# Designing a nanobody against a DUF6916 protein

A binder at this site has to cover nonpolar side chains on a set of strands and a neighbouring helix, while accommodating the charged residues and exposed backbone around them. Covering nonpolar surface releases water favorably, but a polar group that loses its water needs a new partner. The target is a DUF6916 domain-containing protein from the Rhizobium/Agrobacterium group. All structures and binding effects described here come from computation rather than measurement.

Target sequence: MIGLILDAAKFTPYIGDDFTLTAQETVINAVLAKVVEYPASTAPGAARTAFSLFLCVQHNAFPDIQSGDYAIEHRSLDKIGLAYIERILSPQPDVIRLEVAFN

Starting nanobody: QVQLQESGGGLVQPGSSLRLSCAASGFNFEFSYMHWVRQAPGKGPEWVSIIEALDDDTNYATSVKGRFSISRDNPSKTLYLQMNSLRPEDSAVYYCARAVPLIPGPEVTYEIKYRGQGTQVTVSS

Predicted structure:
């Protein structure tokens, strides 16, 4: 197989699905809620359009989630690997929002 | 077990309004894209409306835009379709569906993951 480039289209079928985030001793279940492309932020000639995944966790399940590097896993996408996940502001107090950017 | 159960259909006259409801369970309703799809006898399914997860972004088929309104209530896991100014060509079985985009972007095709058994809407004189 030529190239294992992760692009936005690889993730859109799994919107609404559970993903597993793992960091050291912590395993977190998060839901992929949105995939957003940023064509204007994409370098000319880049192999893919820049995009973000937005993942959500119920606040009462993991209230202390911090930004950092996590292994991201989905049963159908087992080569995602390590990525930096940023905890961002959430207008819904019962939901934690996480963003994973892919340049 | 995923369940989607539609209700609120009926027989109405042209120009009438109906509100369809869909009770959802067994999946991440609040973080899923939710759709209404309709199917008239002997026809293929026709996409009607979408509401995206997280934000209240909605879109509609051109045939229903301005007459139909999709909404959701995440605490009750209930999807709604308000149908105003009903026409005979709106007669169909209406299905609540969880579907996902096949490609990212504003002009997308969706793949249905789950749908309910539907509720009949009949608009006739």
């Amino acid at each position: 197989m030529i190239g294992l480039i992760l692009d936005a289209a690889k993730f859109t079928p799994y919107i609404g699905d559970d993903f597993t985030l793992t960091a050291q001793e912590t395993v977190i279940n998060a839901v992929l809620a949105k995939v957003v492309e940023y064509p204007a932020s994409t370098a000319p000639g880049a192999a893919r359009t820049a995009f973000s995944l937005f993942l959500c966790v119920q606040h009462n399940a993991f209230p202390d989630i911090q930004s950092g590097d996590y292994a991201i896993e989905h049963r159908s996408l087992d080569k995602i690997g390590l990525a930096y996940i940023e905890r961002i502001l959430s207008p819904q107090p019962d939901v934690i929002r996480l963003e994973v950017a892919f340049n | 077990q995923v369940q989607l159960q539609e209700s609120g259909g009926g027989l109405v006259q042209p120009g009438s309004s109906l509100r369809l409801s869909c009770a959802a369970s067994g999946f991440n309703f609040e973080f899923s894209y939710m759709h209404w799809v309709r199917q008239a006898p002997g026809k293929g399914p026709e996409w009607v409306s979408i509401i995206e997860a997280l934000d209240d972004d909605t879109n509609y088929a051109t045939s229903v835009k301005g007459r139909f309104s999709i909404s959701r209530d995440n605490p009750s896991k209930t999807l709604y379709l308000q149908m105003n100014s009903l026409r005979p060509e709106d007669s169909a079985v209406y299905y609540c569906a969880r579907a996902v985009p096949l490609i990212p972007g504003p002009e997308v095709t969706y793949e249905i993951k789950y749908r309910g058994q539907g509720t009949q809407v009949t608009v006739s004189s």

Residues are numbered sequentially along each chain, not by an antibody scheme. Each design is built on the best one so far, called the parent sequence, and compared with it.

1. Binder A53, in CDR2, only grazes target A33. Should you expect A53G to boost binding? Yes, a boost is predicted, and the edit is carried forward. Glycine makes no lasting contact itself, but binder E52 gains a salt bridge to target K34, and binder L54 settles against target F54. Removing the methyl group probably gives the loop the room or flexibility to place these neighbours better.

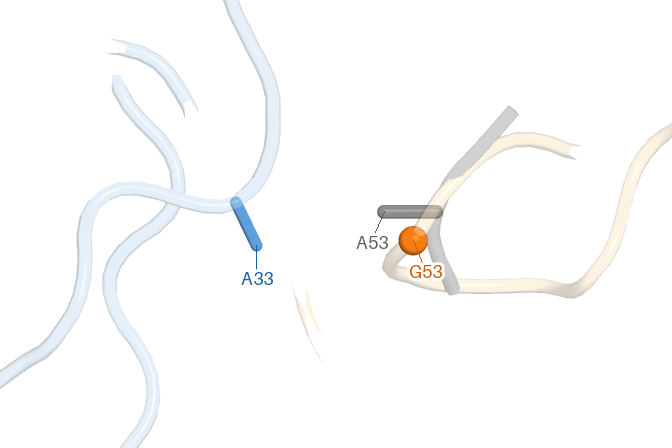
A53G beside target A33, with the old side chain in gray, the new residue in orange and the target's residues in blue. Each close-up shows one of several predicted models, with close polar atoms joined by dashes; the text counts only contacts that most of the models share.

2. Binder V108, in CDR3, has no regular partner on the target. Is V108T expected to weaken or strengthen the binder's grip? It strengthens the predicted grip and joins the parent sequence. Threonine makes no steady contact either, so the contacts do not explain the gain. A hydroxyl in place of a methyl may suit this part of the loop better.

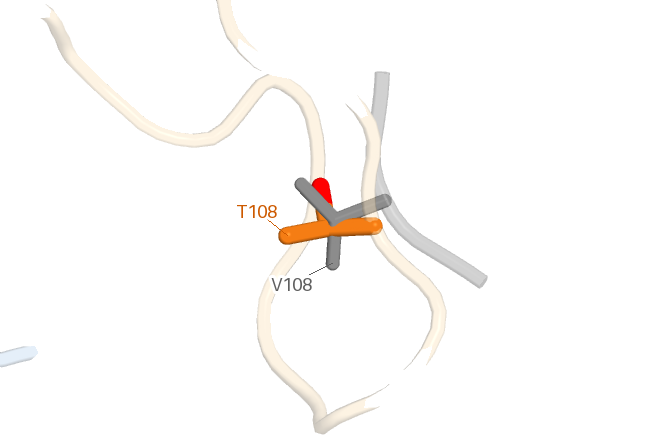
V108T, with no target residue near enough to be drawn.

3. Binder E30, in CDR1, hydrogen-bonds to target Q58. If E30D is introduced, is binding predicted to drop? Yes, and steeply, so the parent sequence stays. Aspartate hardly reaches target Q58, and binder N28 loses its hydrogen bonds to target D18 and the backbone of target G16. The charge is unchanged, which suggests that a side chain one carbon shorter cannot hold this stretch of CDR1 in place.

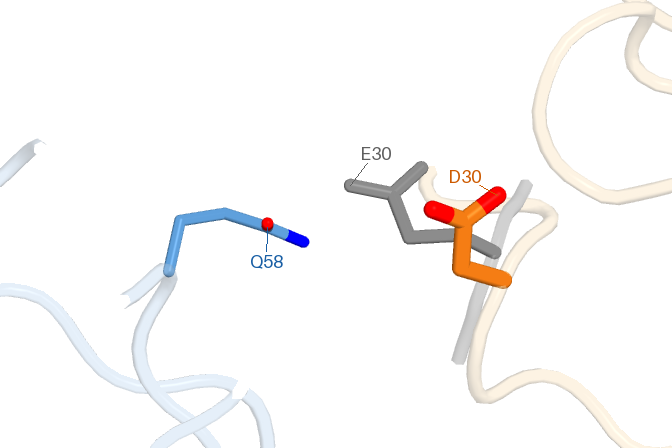
E30D beside target Q58.

4. Binder Y33, in CDR1, rests against target I15. Could Y33Q boost the modelled affinity? No, it is predicted to reduce binding greatly, and tyrosine is retained. The glutamine cannot be placed reliably in the model, so its contacts are unknown. A flexible, polar amide is plausibly a poor substitute for a broad ring lying over a nonpolar isoleucine.

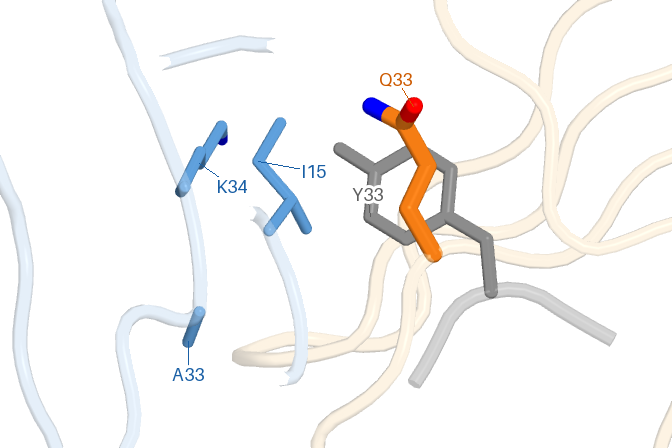
Y33Q with target I15, A33 and K34.

5. Binder D57, in CDR2, pairs with target K34 in the starting design but has no stable contact in the parent sequence. How does the D57E design compare with its parent? It is predicted to bind about as well, and the edit is not kept. The longer glutamate only brushes target K34, while binder R98 stops leaning on target G16. So light a touch probably adds little, even between opposite charges.

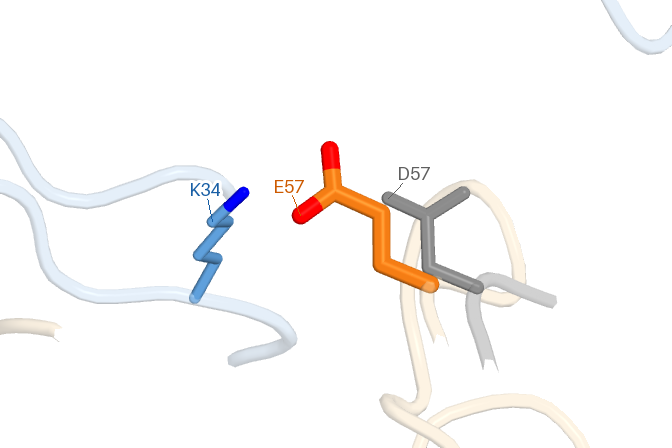
D57E beside target K34.

6. Binder E107, in CDR3, makes no sustained contact with the target. Should you expect E107L to boost binding? No, expect essentially no change, and the parent sequence stands. Leucine finds no partner either, and the contact between binder R98 and target G16 lapses. A nonpolar side chain generally helps when it can be buried, and this one seems to have no target surface to cover.

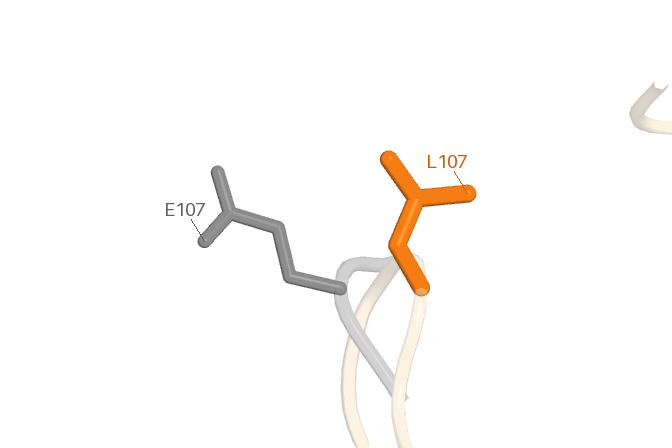
E107L, with no target residue within drawing range.

7. Binder T109, also in CDR3, likewise lacks a steady contact. Does T109D weaken or strengthen the modelled grip? Neither, as the predicted grip is essentially unchanged, and threonine stays. Aspartate does not engage the target, and binder R98 again comes away from target G16. The added charge probably remains surrounded by water, where it has little effect on the interface.

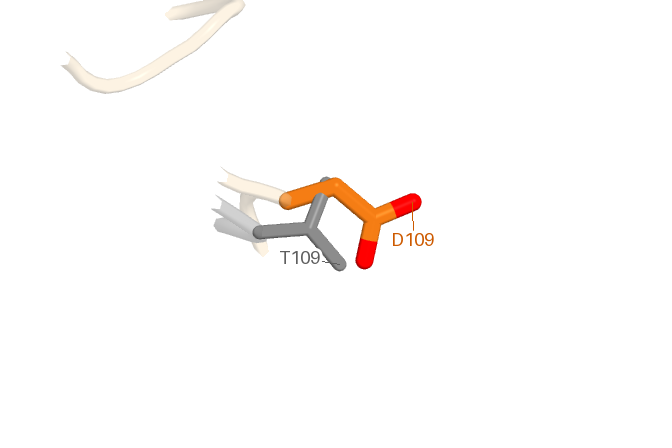
T109D, with no target residue close enough to show.

8. In the binder's CDR1, N28 hydrogen-bonds to target D18 and the G16 backbone and touches target V31, while binder F31 covers target V31, A33, C56 and V95. Binder R98, in CDR3, forms a salt bridge with target D17, hydrogen-bonds to the target I15 backbone and leans on target G16. Assume N28R, F31Y and R98G are introduced together. Is binding predicted to drop? Yes, by a large margin, and none is kept. Binder R28 pairs with target D18 and still touches target V31. Binder Y31 gains a hydrogen bond to target Q58 but leaves target V95, and glycine replaces none of the arginine's contacts. Binder E30 and K113 also lose their hydrogen bonds to the target. Removing R98 is a plausible cause, though the effects of the edits cannot be separated.

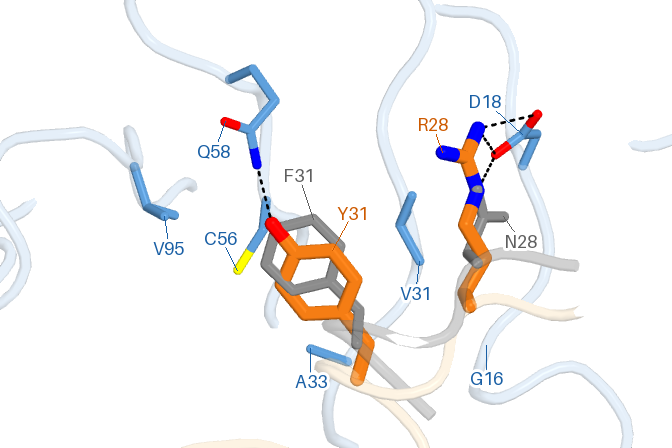
F31Y and N28R with target G16, D18, V31, A33, C56, Q58 and V95.

9. Binder N28 bonds to target G16 and D18 beside target V31, binder E30 bonds to target Q58, and binder I103, in CDR3, skims target T12. Could N28H, E30Q and I103R together boost the computed affinity? Yes, binding is predicted to rise, and all three enter the parent sequence. Histidine gives up the G16 bond but hydrogen-bonds to target D18 and lies against both it and target V31. Glutamine keeps the bond to target Q58, and arginine still only skims target T12. Binder L54 gains a backbone hydrogen bond to target R97, while binder R98 leaves target G16. The ring may add useful packing while glutamine preserves glutamate's reach, but no single edit can be credited.

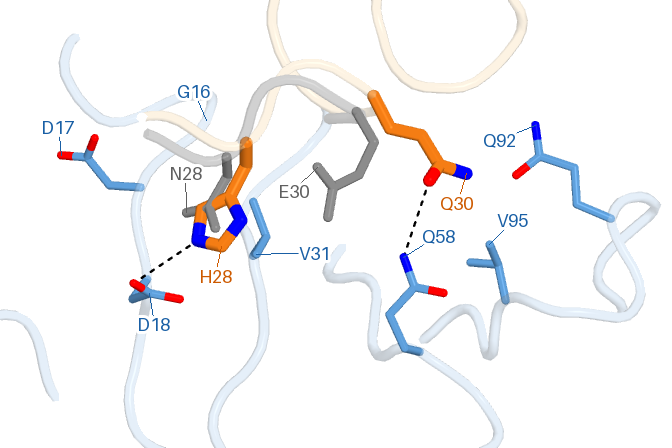
N28H and E30Q with target G16, D17, D18, V31, Q58, Q92 and V95.

10. Binder P101, in CDR3, nestles against target T12 and I15, and its backbone hydrogen-bonds to that threonine. How does the P101R design bind compared with the parent sequence? It is predicted to bind much more weakly, so proline stays. Arginine trades those contacts for one with target P13, which binder V100 no longer touches. Binder L54 loses target F54 and its bond to target R97, although binder D55 gains a salt bridge to target K34. Proline's compact, rigid ring probably shapes the loop to fit the target helix.

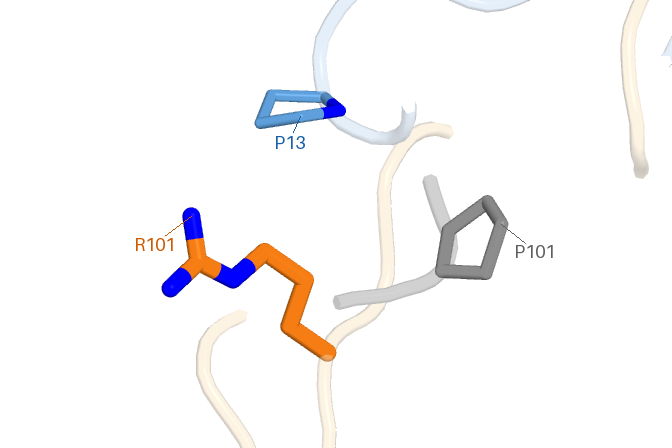
P101R near target P13, with the old binder laid onto the new pose.

11. Binder F31 spans the nonpolar patch formed by target V31, A33, C56 and V95. Should you expect F31I to boost binding? No, expect a large decline, and the edit is set aside. Isoleucine covers most of the patch but misses target V95, and binder L54 loses contact with target K34 and F54. Nonpolar character alone appears insufficient here, since a branched side chain lacks the ring's reach and flat face.

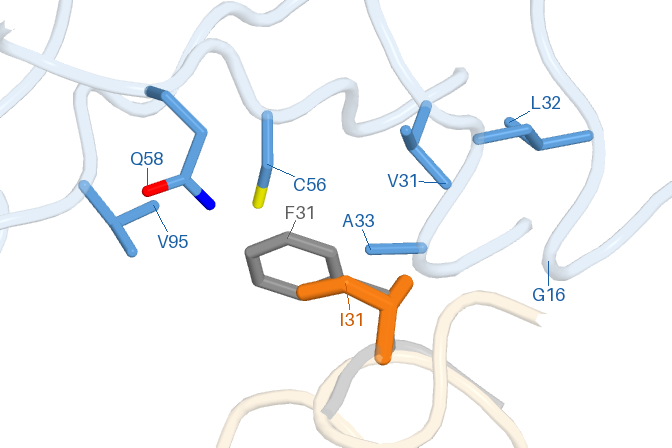
F31I with target residues including V31, A33, C56 and V95.

12. In the present parent sequence, binder D57 lightly touches target K34. Is D57E expected to weaken or strengthen the grip in this setting? Neither, as predicted binding is about the same, and aspartate remains. This time glutamate does form a salt bridge with target K34. The cost of shedding water and ordering flexible side chains may cancel the attraction, especially as that lysine already pairs with binder E52.

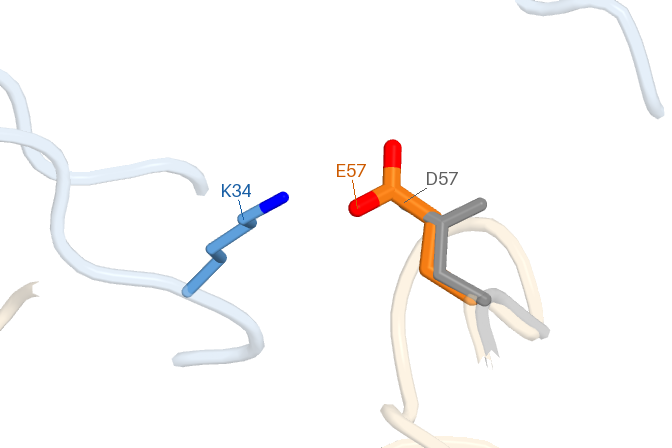
D57E and target K34.

13. Binder Y33 rests on target I15, and binder R103 grazes target T12. Binder L54, in CDR2, fits against target A33, K34, F54 and R97, with a backbone hydrogen bond to the last. If Y33L, L54I and R103E are introduced, is binding predicted to drop? Yes, it is, and the parent sequence is retained. Binder L33 has no lasting contact, and binder E103 merely brushes target A9 and T12. Binder I54 exchanges target F54 for C56 and adds a backbone bond to target Q92. Binder D55 also pairs with target K34, and binder P104 meets target A9. Lost packing against target I15 and F54 may outweigh these gains, though no edit is tested alone.

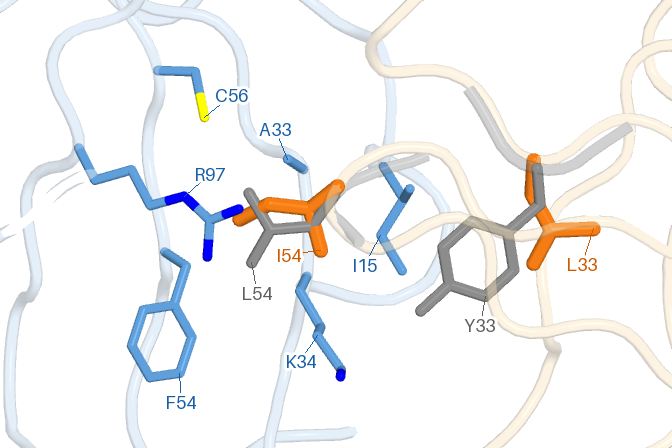
L54I and Y33L with target I15, A33, K34, F54, C56 and R97.

14. Binder L54 sits among target A33, K34, F54 and R97, and binder D55 forms a salt bridge with that arginine. In CDR3, the backbone of binder L102 hydrogen-bonds to target T12. Could L54I, D55E and L102I boost the modelled affinity? No, they are predicted to reduce binding and are not kept. Binder E55 and I102 preserve their predecessors' interactions. Binder I54 gains target C56 and a backbone bond to target Q92, but loses target F54 and the backbone bond to target R97. Branching nearer the backbone may fit position 54 less well, although the other edits could contribute.

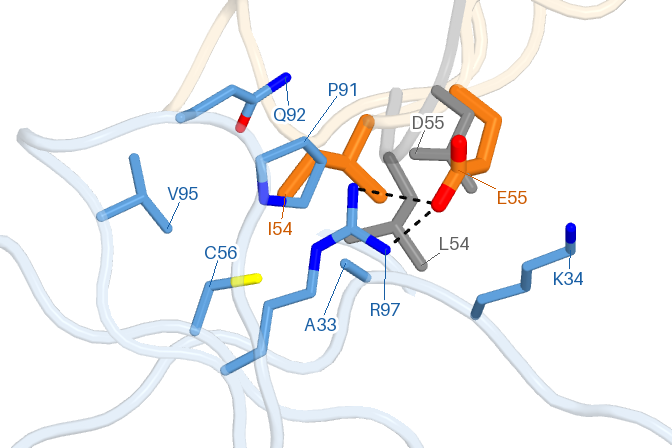
L54I and D55E with target residues including A33, K34, C56, Q92 and R97.

15. Binder D55 pairs with target R97, binder R103 skims target T12, and binder K113, in CDR3, hydrogen-bonds to the backbone of target P13. How does a design with D55N, R103K and K113R compare with the parent sequence? It is predicted to bind more weakly and is set aside. The two basic replacements keep the earlier contacts, while asparagine turns the salt bridge into an ordinary hydrogen bond. Losing the negative charge beside target R97 is the simplest explanation, but this design does not isolate it.

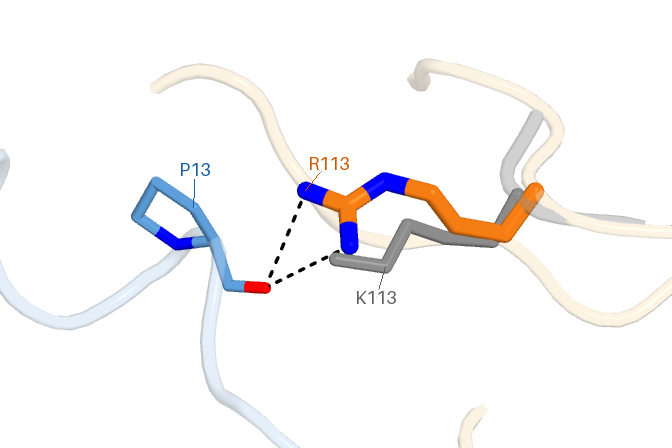
K113R beside target P13.

16. The ring of binder F31 lies across target V31, A33, C56 and V95. Should you expect F31V to boost binding? No, expect a decline, and phenylalanine stays. Valine falls short of target V95, binder L54 leaves target F54, and target K34 switches its salt bridge from binder E52 to binder D55. Incomplete coverage of the patch is again a likely cause, although the contacts do not clearly explain why the smaller valine is less damaging than isoleucine.

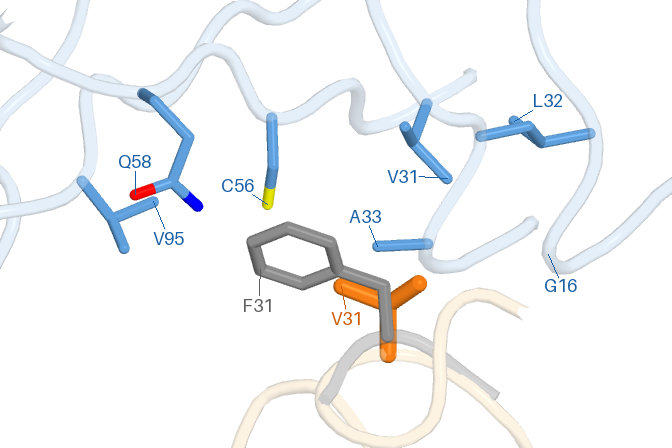
F31V with target residues including V31, A33, C56 and V95.

The best overall is design 9, which carries N28H, E30Q, A53G, I103R and V108T. It is predicted to bind far better than the starting nanobody, and its interface is modelled with moderate confidence.

Final sequence: QVQLQESGGGLVQPGSSLRLSCAASGFHFQFSYMHWVRQAPGKGPEWVSIIEGLDDDTNYATSVKGRFSISRDNPSKTLYLQMNSLRPEDSAVYYCARAVPLRPGPETTYEIKYRGQGTQVTVSS

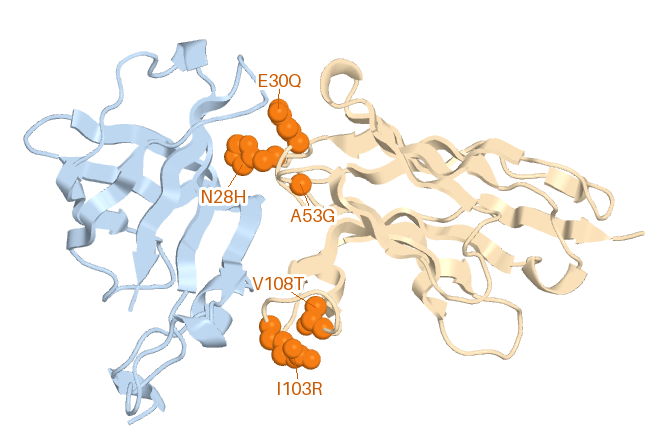
The whole final complex, with the target in pale blue, the binder in pale orange and the side chains that differ from the start as orange spheres.

The predictions favor a nonpolar core with specific shapes: binder F31 reaching across to target V95, binder Y33 on target I15, binder P101 against target T12 and I15, and probably binder L54 against target F54. Glycine is preferred to alanine at binder position 53, apparently because it lets its neighbours settle. Threonine is preferred to valine at binder position 108, for reasons the contacts do not reveal.

Around that core, the favored design matches the target's polar groups. Binder H28 bonds to target D18, and binder Q30 is long enough to reach target Q58. Binder E52, D55 and R98 offer opposite charges to target K34, R97 and D17, respectively, though the evidence for these pairs comes from modelled contacts and combined edits. The predictions argue against replacing the binder's rings at 31, 33 or 101 or shortening its side chain at 30. They show no benefit from lengthening the acid at binder position 57 or from the charge changes tried at 107 and 109.